# Design review: an antibody Fv against a bacterial FHA domain-containing protein

The starting design was an antibody Fv modelled against a bacterial FHA domain-containing protein, where it sat across several loops and the neighbouring strands.

Target sequence: MSNEPRLPTLVNQATGERYVLNDPSIKMGRADDNQVILPDDGYASASHARIFWDNGIWWIEDLGSSNGTSVNDQLLTKPHQLAPLDVIKVGRTFFRIE

Starting design: VH: QVQLVESGGGVVRPGRSLRLSCAASGFTFSDYSMNWVRQAPGKGLEWVAYINSGGSRKYYRDSVKGRFTISRDDSKNTLYLQMNSLRTEDTAVYYCARTLFKGSGSSFGFLNMDVWGLGTTVTVSS VL: DIVMTQSPLSLSVTPGEPASISCRSSQSLLYFAGENFLDWYLQKPGHSPQLLIYLASYRASGVPDRFSGSGSGTEYTLKISRVEAEDVGVYYCMQSLRYPLTFGQGTKLEIK

Predicted starting complex, target first:
Amino acid sequence: MSNEPRLPTLVNQATGERYVLNDPSIKMGRADDNQVILPDDGYASASHARIFWDNGIWWIEDLGSSNGTSVNDQLLTKPHQLAPLDVIKVGRTFFRIE
Amino acid sequence: QVQLVESGGGVVRPGRSLRLSCAASGFTFSDYSMNWVRQAPGKGLEWVAYINSGGSRKYYRDSVKGRFTISRDDSKNTLYLQMNSLRTEDTAVYYCARTLFKGSGSSFGFLNMDVWGLGTTVTVSS
Amino acid sequence: DIVMTQSPLSLSVTPGEPASISCRSSQSLLYFAGENFLDWYLQKPGHSPQLLIYLASYRASGVPDRFSGSGSGTEYTLKISRVEAEDVGVYYCMQSLRYPLTFGQGTKLEIK
């Protein structure tokens, strides 16, 4: 109807696949019930991480994965506030958020 | 036509309560996040409270936390503000306002306010 | 809380002349996808506020093209290329990045 503002986008750095953050909760993992599915990543848990919106901020949290979730090479111990161009590692897969 | 109409304002003494209502029409109310914004006489705009589409998330300015409760009834297309323990500094015109974009789908996460009600006056004086 | 500071607080303009209002934020309002989370509202005398500009530079529906917004980060400007009598009122900037939403003090525009 009117001008559409630009939403953040998660980009798989290996494949170039893009995921627009158009839902307040985006799950990532190997299982097919995630929004970001990593079926061939043997280091990713079935339910691995979640990106979510709260109070104007996009966050990422680890969902108790076996190998953890990292942002800019720092392993998460609590929900982390995402900034543009952060690099997220889930299993052995790297994403950039834009 | 998209419209928001507030009611429930009045003159009350400090410590009393009021409940404001905001009746919505002309759009799918349940799809939108809603705000209350107030304006004291001769003063600027001040955001008061927020409720998301679906009602699961609420935010308040610090000065009203614990005293005010925002709520919505989507079956009645109505937004509410329950104001308890009113103080003289709560004296203002209260507006309800709809977010420009829907609180769900592809426009999620934008807090701009495009449709404002007509306002209802709350006066708290001894 | 993100503090919003407007200048000037009052502006008197001859019809047909340009006007410019500045808004500064205590924190950057630039976030994902290059968007700046700064809105401009006009409150005409006796009326409720109306949205003029959202996300720094997008004009709201029905707003004349003589209104334009610019800026990034912590500095923003609303411009009116030629002021008309109907433009009188109080202009507010507001950050829409995160709660609590916060407004500038307002700029009263009057006709000389």
């Amino acid at each position: 109807m009117s001008n559409e503002p630009r939403l953040p986008t998660l980009v798989n750095q290996a494949t170039g696949e893009r995921y627009v953050l158009n839902d307040p909760s985006i799950k990532m993992g190997r299982a097919d019930d995630n929004q970001v599915i990593l079926p061939d990543d043997g280091y990713a848990s079935a339910s691995h991480a979640r990106i979510f919106w709260d109070n104007g901020i996009w966050w990422i949290e680890d969902l108790g994965s076996s190998n953890g979730t990292s942002v800019n090479d720092q392993l998460l111990t609590k929900p982390h506030q995402l900034a543009p161009l952060d690099v997220i590692k889930v299993g052995r897969t790297f994403f950039r958020i834009e | 036509q998209v419209q928001l109409v507030e009611s429930g304002g009045g003159v009350v003494r400090p410590g009393r309560s009021l409940r404001l209502s905001c009746a919505a029409s002309g759009f799918t109310f349940s799809d939108y996040s809603m705000n209350w914004v107030r304006q004291a006489p001769g003063k600027g705009l001040e955001w008061v409270a927020y409720i998301n589409s679906g009602g699961s998330r609420k935010y308040y300015r610090d000065s009203v936390k614990g005293r005010f409760t925002i709520s919505r009834d989507d079956s009645k297309n109505t937004l509410y503000l329950q104001m308890n323990s009113l103080r003289t500094e709560d004296t203002a015109v209260y507006y309800c306002a709809r977010t420009l974009f829907k609180g769900s789908g592809s426009s999620f996460g934008f807090l701009n306010m495009d449709v404002w009600g007509l306002g209802t006056t709350v006066t708290v004086s001894s | 809380d993100i503090v919003m500071t407007q200048s000037p607080l009052s502006l008197s303009v001859t019809p047909g002349e340009p006007a410019s209002i500045s808004c500064r934020s205590s924190q950057s309002l630039l976030y994902f996808a290059g968007e700046n989370f700064l809105d401009w509202y006009l409150q005409k005398p006796g009326h409720s506020p109306q949205l003029l500009i959202y996300l720094a530079s997008y004009r709201a529906s029905g707003v004349p093209d003589r209104f334009s917004g610019s800026g990034s980060g912590t500095e923003y400007t609303l411009k009116i290329s030629r002021v008309e009598a109907e433009d009188v009122g109080v202009y507010y900037c507001m950050q829409s990045l995160r709660y609590p939403l916060t407004f500038g003090q307002g700029t009263k525009l009057e006709i000389k």

Effects on binding were judged from predicted complexes, so every structure and outcome here is computed rather than measured. Numbering is sequential along each chain.

In CDR-H2, VH R57 and Y59 met target D54 and N55. In CDR-H3, VH F108 lay against target D23, P24, W53 and W58, while VH F110 covered target P5 and L7. CDR-L1 placed VL Y31 and F32 near target W58 and P84, and VL A33 and E35 held target R6. VL Y54, L55 and Y58 lined the target's N-terminal segment.

## 1. VL A33D

Following VL A33D, the Fv was predicted to bind much less tightly. The alanine had rested against target R6 and hydrogen-bonded to it through the backbone; with aspartate, no reliable binding mode emerged. An acid near arginine looks attractive, but this spot may lack room for a larger, charged group. Alanine stayed.

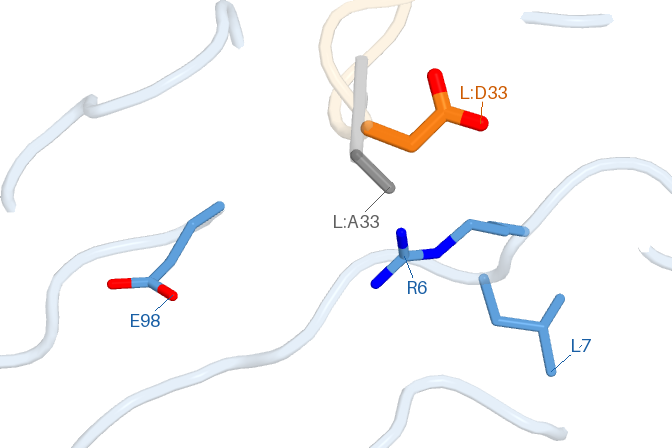
VL A33D near target R6, L7 and E98, with the old side chain gray, the new one orange and target residues blue. Dashes in these pictures mark polar contacts in a single prediction; some don't hold up in repeat predictions, and the text doesn't count them.

## 2. VH Y59R

The computed verdict on VH Y59R was sharply reduced binding. Tyrosine had hydrogen-bonded to target D54 and the backbone of target N55, and also leaned on N55. The arginine design could not be placed with confidence, suggesting that a flexible positive charge was a poor substitute for the ring and its hydroxyl. The starting design remained the best so far.

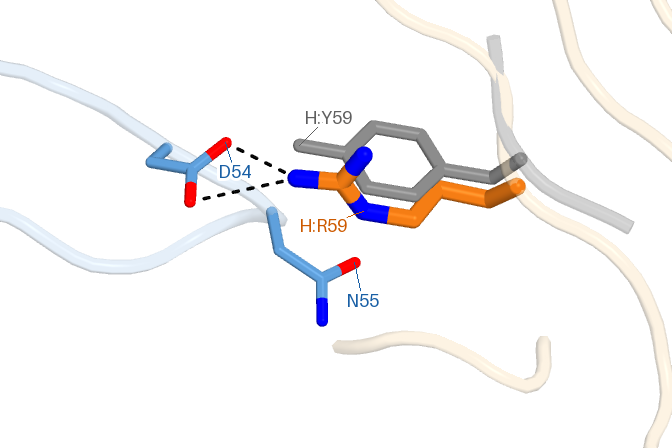
VH Y59R beside target D54 and N55.

## 3. VH F108Y

When VH F108Y was introduced, the modelled complex was tighter. The ring kept its contacts with target P24, W53 and W58, touched N22 in place of D23, and gained a hydrogen bond to the target N22 backbone. VL Y31 also settled against target W58. The hydroxyl probably added a polar anchor while preserving the aromatic fit. This became the best design so far.

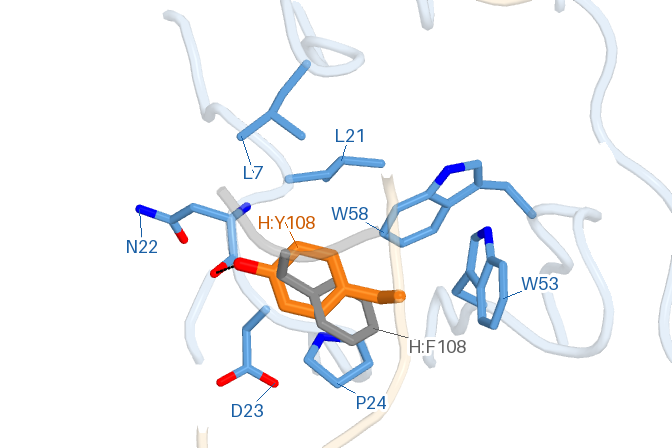
VH F108Y among target N22, D23, P24, W53 and W58, with the old binder laid onto the new pose.

## 4. VH Y108A

Next came VH Y108A, which hurt predicted binding. Alanine only grazed target W53, giving up the hydrogen bond to target N22 and the broad packing of the ring. VH S106 picked up a contact with target N22, while VL R98 lost its contact with target I57. A methyl group was apparently too small for this surface, and tyrosine was kept.

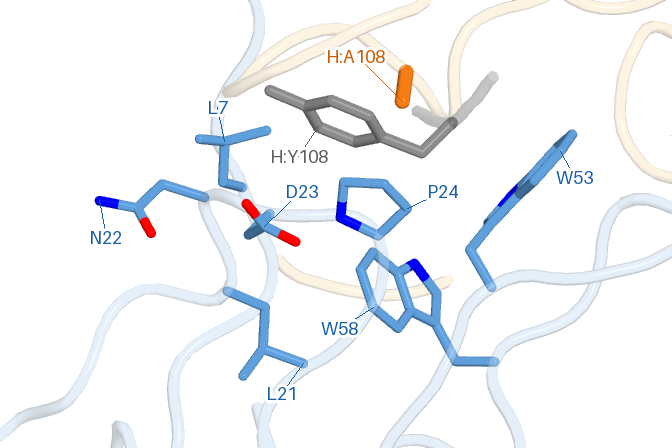
VH Y108A among target N22, P24, W53 and W58.

## 5. VL Y54S

Following VL Y54S, the Fv was expected to bind far less tightly. This framework tyrosine had hydrogen-bonded to the backbone of target N3, and the serine design gave no dependable complex. Serine also carries a hydroxyl, but is probably too short to reach the target's N-terminal segment. The change was dropped.

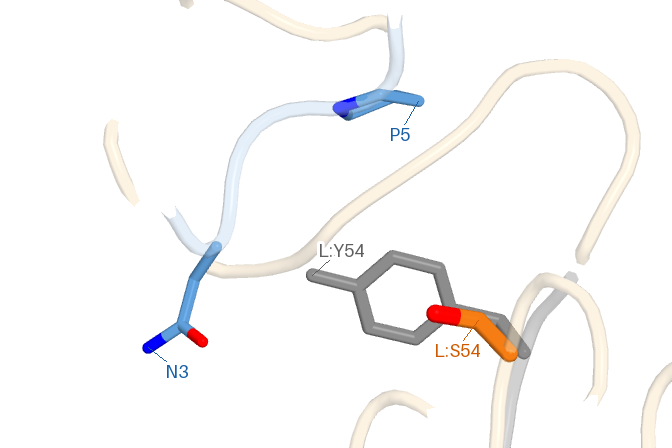
VL Y54S near target N3 and P5, with the variant laid onto the earlier design's pose.

## 6. VL F32K

The verdict on VL F32K was a large loss of predicted binding. Phenylalanine had nestled among target P8, W58, L82, A83, P84, I97 and E98. With lysine, the placement of the Fv became uncertain, plausibly because burying a charge in this mostly nonpolar patch is costly. Phenylalanine stayed.

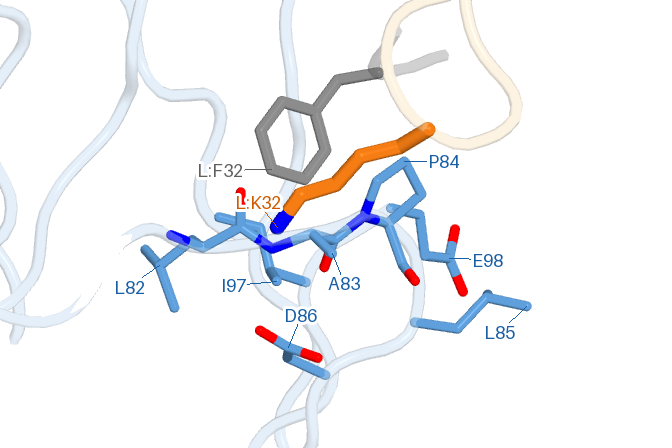
VL F32K near target L82, A83, P84, I97 and E98, with the variant laid onto the earlier design's pose.

## 7. VL Y31P

When VL Y31P was introduced, the predicted complex was weaker. Tyrosine had hydrogen-bonded to the backbones of target W58 and L82 and lain against W58 and P84; proline touched target W53 instead. VL F37 and L97 gained contacts with target W53 and G56 respectively, but VH Y59 lost its hold on target D54 and N55. Effects on both chains suggest that the Fv shifted without this anchor. The change was not kept.

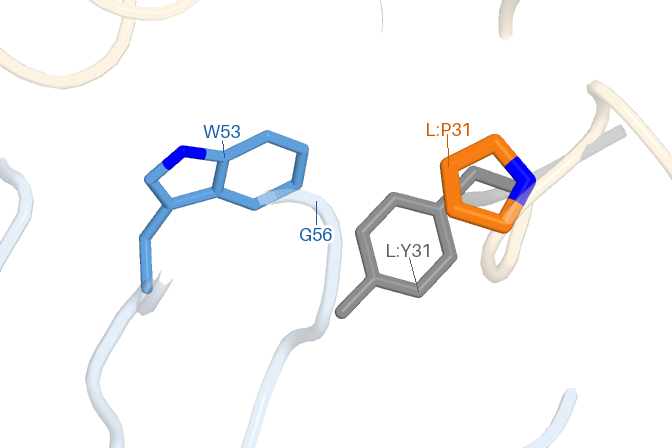
VL Y31P near target W53 and G56, with the old binder laid onto the new pose.

## 8. VH G54D

The next design carried VH G54D, which helped predicted binding. Neither glycine nor aspartate at this CDR-H2 position made a lasting contact with the target. Nearby, VH R57 added packing against its salt-bridge partner, target D54, while VL Y31 lost its packing against target W58. The aspartate may have steadied the loop, though the contacts do not establish a cause. The change was carried forward with VH F108Y.

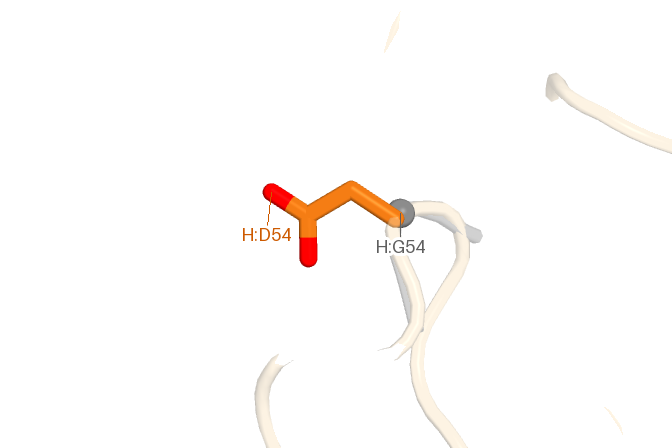
VH G54D, with the old binder laid onto the new pose and no target residue close enough to draw.

## 9. VH S53P

Following VH S53P, the Fv was predicted to bind less tightly. Neither residue touched the target consistently, so contacts do not explain the loss. Proline restricts the backbone and may have disturbed the shape of CDR-H2. Serine was retained.

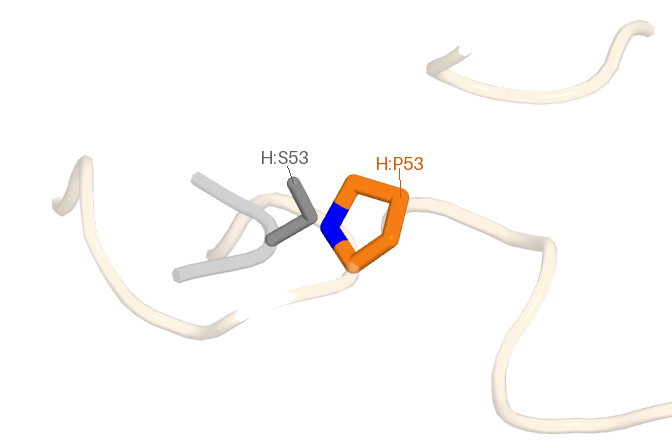
VH S53P, with no target residue close enough to draw.

## 10. VL F32M

The computed verdict on VL F32M was reduced binding. Methionine reached the same target patch as phenylalanine, apart from E98. Its neighbours VL Y31, A33 and G34 gained contacts with target I57, L7 and R6 respectively, but VH Y108 lost its hydrogen bond to target N22. Taken with the lysine result, this suggests that the patch favors a nonpolar side chain and fits a flat ring better than a flexible chain. Phenylalanine stayed.

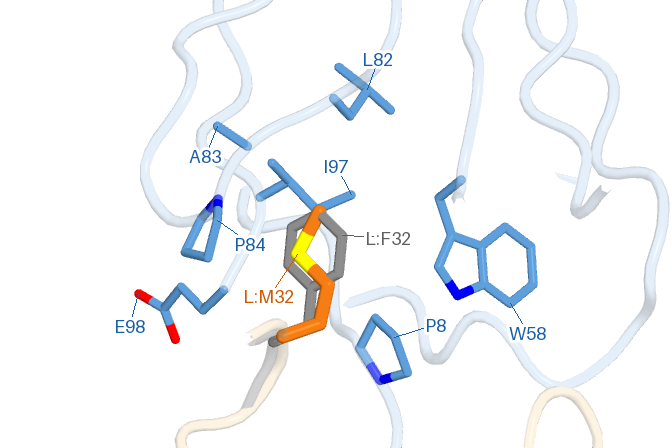
VL F32M among target P8, W58, L82, A83, P84, I97 and E98.

## 11. VH F101N

When VH F101N was introduced, the modelled complex was tighter. Phenylalanine had touched target P5, whereas asparagine had no persistent target contact. However, VH K102 now lay against target L7, and VL Y31 regained its packing against target W58 while losing its hydrogen bond to target L82. Removing the bulky ring may have let CDR-H3 seat more comfortably. This became the best design so far.

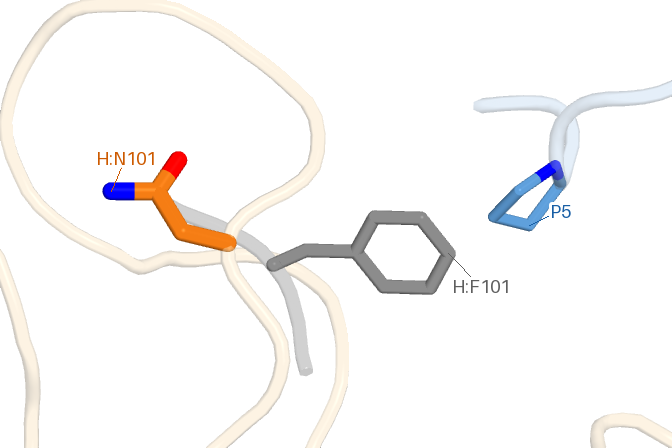
VH F101N beside target P5.

## 12. VL Y54R

Then came VL Y54R, which helped computed binding. In the best design so far, the tyrosine rested against target P5. Arginine kept that contact and added a salt bridge to target E4, and VL E35 also reached target P5. Hydrogen bonds from VH K102 and Y108 to the backbones of target P5 and D23 were lost, but the charge pair apparently outweighed them. Unlike serine, arginine offered both reach and a complementary charge. It was carried forward.

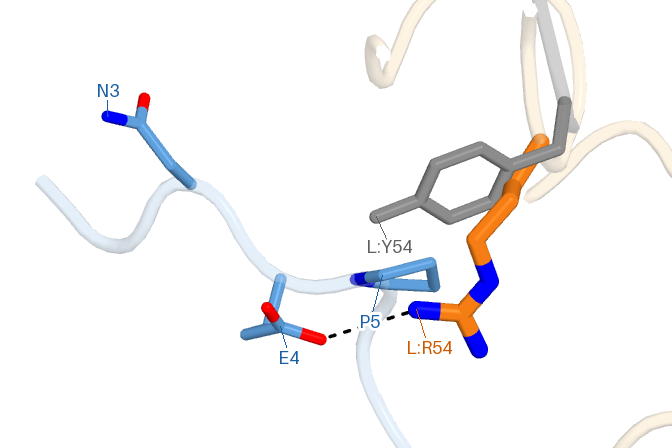
VL Y54R beside target N3, E4 and P5.

## 13. VH Y108R

Following VH Y108R, the Fv was expected to bind much less tightly. Tyrosine by now contacted target L7, N22, D23, P24, W53 and W58, and still hydrogen-bonded to the N22 backbone. Arginine yielded no trustworthy arrangement of the complex. Size alone seemed insufficient on a surface whose proline and tryptophans suit an aromatic ring. Tyrosine stayed.

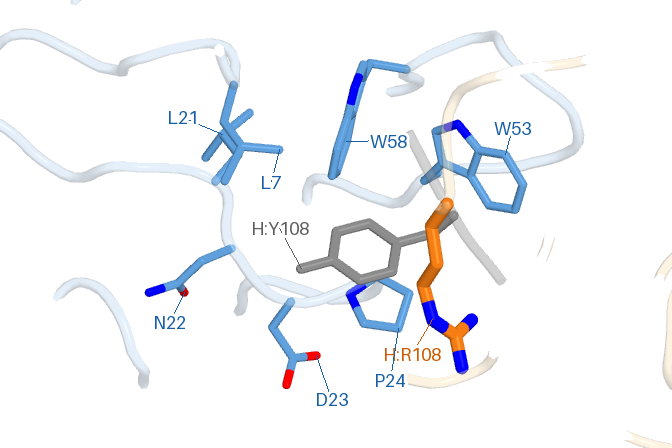
VH Y108R among target L7, N22, D23, P24, W53 and W58.

## 14. VH Y108F

The verdict on VH Y108F, a return to the starting residue, was greatly reduced predicted binding. Phenylalanine still lay against target N22, D23, P24, W53 and W58, but lacked the N22 hydrogen bond and the contact with target L7. This supported the reading of design 3, that the hydroxyl mattered, although the contacts do not fully explain why the effect was larger here. Tyrosine was kept.

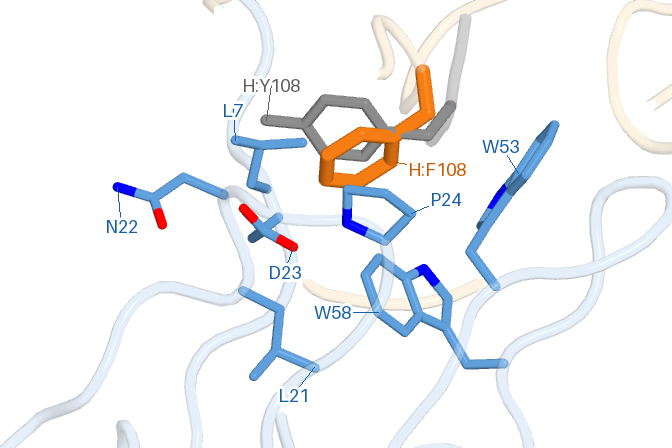
VH Y108F among target L7, N22, D23, P24, W53 and W58.

## 15. VH F110G

When VH F110G was introduced, the predicted complex was far weaker. The ring had covered target P5 and L7, and without it no convincing binding mode was found. Glycine removes nonpolar surface and makes a loop more flexible, and either effect could have contributed. The change was dropped.

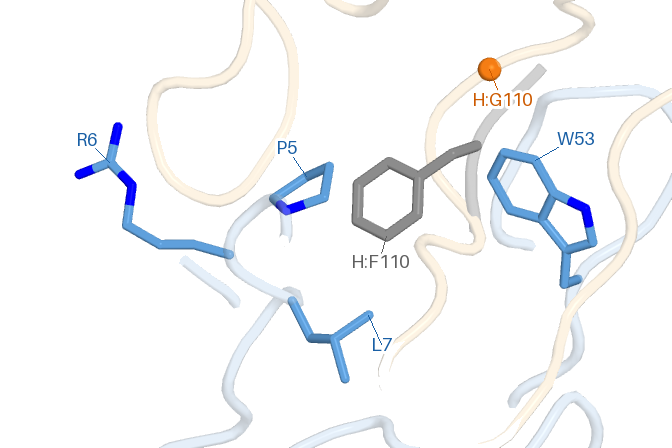
VH F110G near target P5, R6, L7 and W53.

## 16. VL G34L

The next change was VL G34L, which badly hurt predicted binding. Glycine had only brushed target R6, yet the leucine design could not be positioned reliably. So light a contact does not explain the loss. CDR-L1 may need glycine's small size or backbone freedom to present VL A33 and E35 to target R6. Glycine stayed.

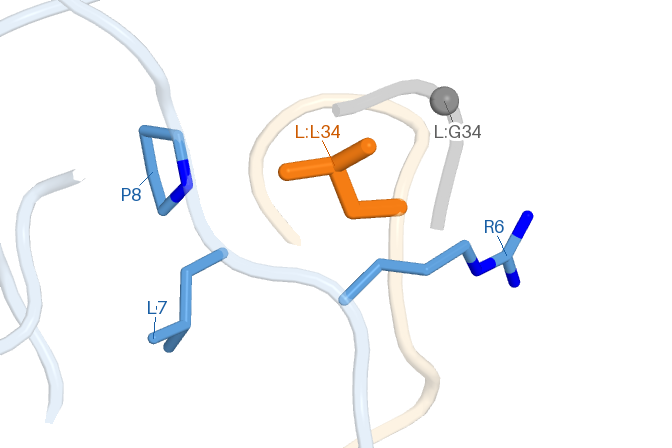
VL G34L near target R6, L7 and P8.

## 17. VL Y58M

Following VL Y58M, the Fv was predicted to bind far less tightly. This CDR-L2 tyrosine had lain along target N3, E4 and P5; with methionine, the modelled complex was unreliable. A broad ring probably supports that stretch better than a narrow, flexible chain. Tyrosine was retained.

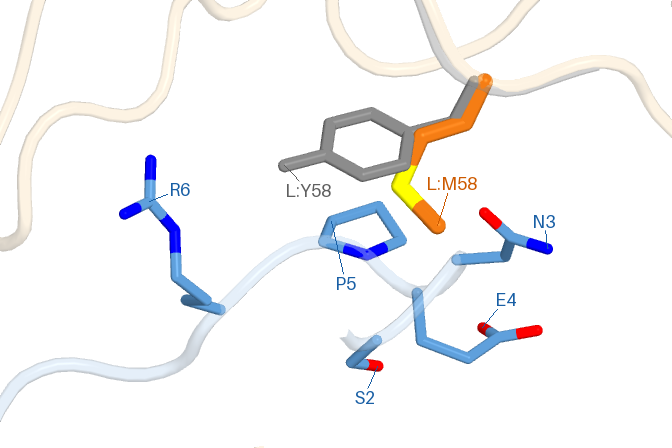
VL Y58M near target N3, E4 and P5, with the variant laid onto the earlier design's pose.

## 18. VH R57H

The computed verdict on VH R57H was strongly reduced binding. Arginine had pressed against target D54 and formed a salt bridge with it, while the histidine design had no well-supported fit. Histidine is shorter and mostly uncharged at neutral pH, so it probably could not sustain that pairing. Arginine stayed.

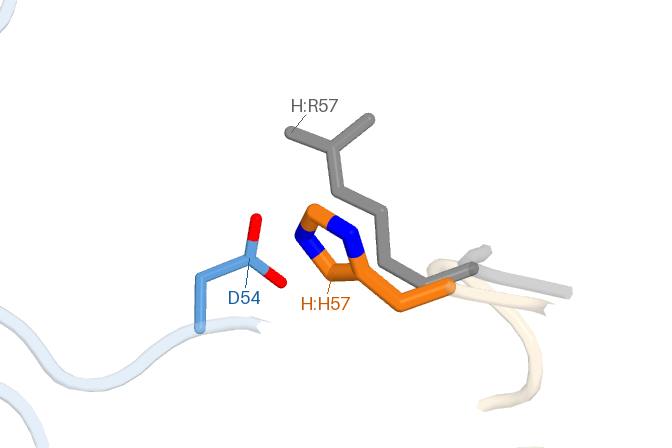
VH R57H beside target D54, with the variant laid onto the earlier design's pose.

## The best design and what the target wants

Design 12 was the best overall, combining VH G54D, F101N and F108Y with VL Y54R. It was predicted to bind far better than the starting design, and its interface was modelled with confidence.

Final design: VH: QVQLVESGGGVVRPGRSLRLSCAASGFTFSDYSMNWVRQAPGKGLEWVAYINSDGSRKYYRDSVKGRFTISRDDSKNTLYLQMNSLRTEDTAVYYCARTLNKGSGSSYGFLNMDVWGLGTTVTVSS VL: DIVMTQSPLSLSVTPGEPASISCRSSQSLLYFAGENFLDWYLQKPGHSPQLLIRLASYRASGVPDRFSGSGSGTEYTLKISRVEAEDVGVYYCMQSLRYPLTFGQGTKLEIK

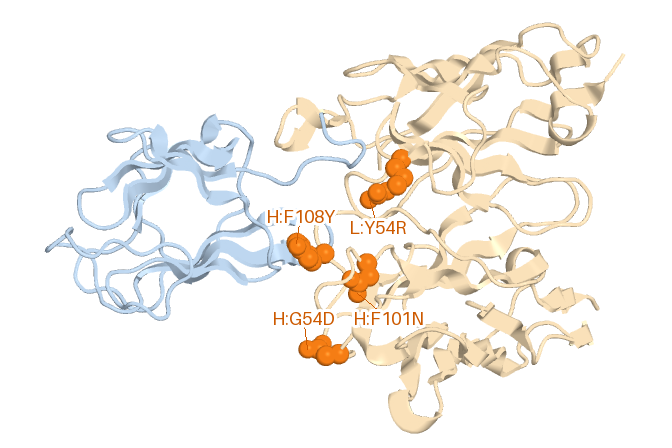
The whole final complex, with the target pale blue, the binder pale orange and side chains that differ from the start as orange spheres.

The predictions favor an aromatic core around target W53 and W58. Tyrosine suited VH 108 best, combining ring packing with a hydrogen bond to the target N22 backbone. Phenylalanine at VL 32 filled the patch around target P8, P84 and I97, and tyrosine at VL 31 bonded to the target W58 backbone. Rings were also preferred at VH 110 and VL 58, along the target's N-terminal segment, and at VH 59, against target N55.

Around that core, the predictions favor long, complementary charges: arginine at VH 57 for target D54 and at VL 54 for target E4. VL E35 paired with target R6, though it was never varied. Aspartate at VH 54 and asparagine at VH 101 were favored without steady target contacts of their own.

The predictions argue against replacing those interface rings with small or flexible side chains, shortening VL 54 or VH 57, and placing charge at VL 32, VL 33, VH 59 or VH 108. They also disfavor changes likely to reshape the loops, such as proline at VH 53 or VL 31 and bulk at VL 34.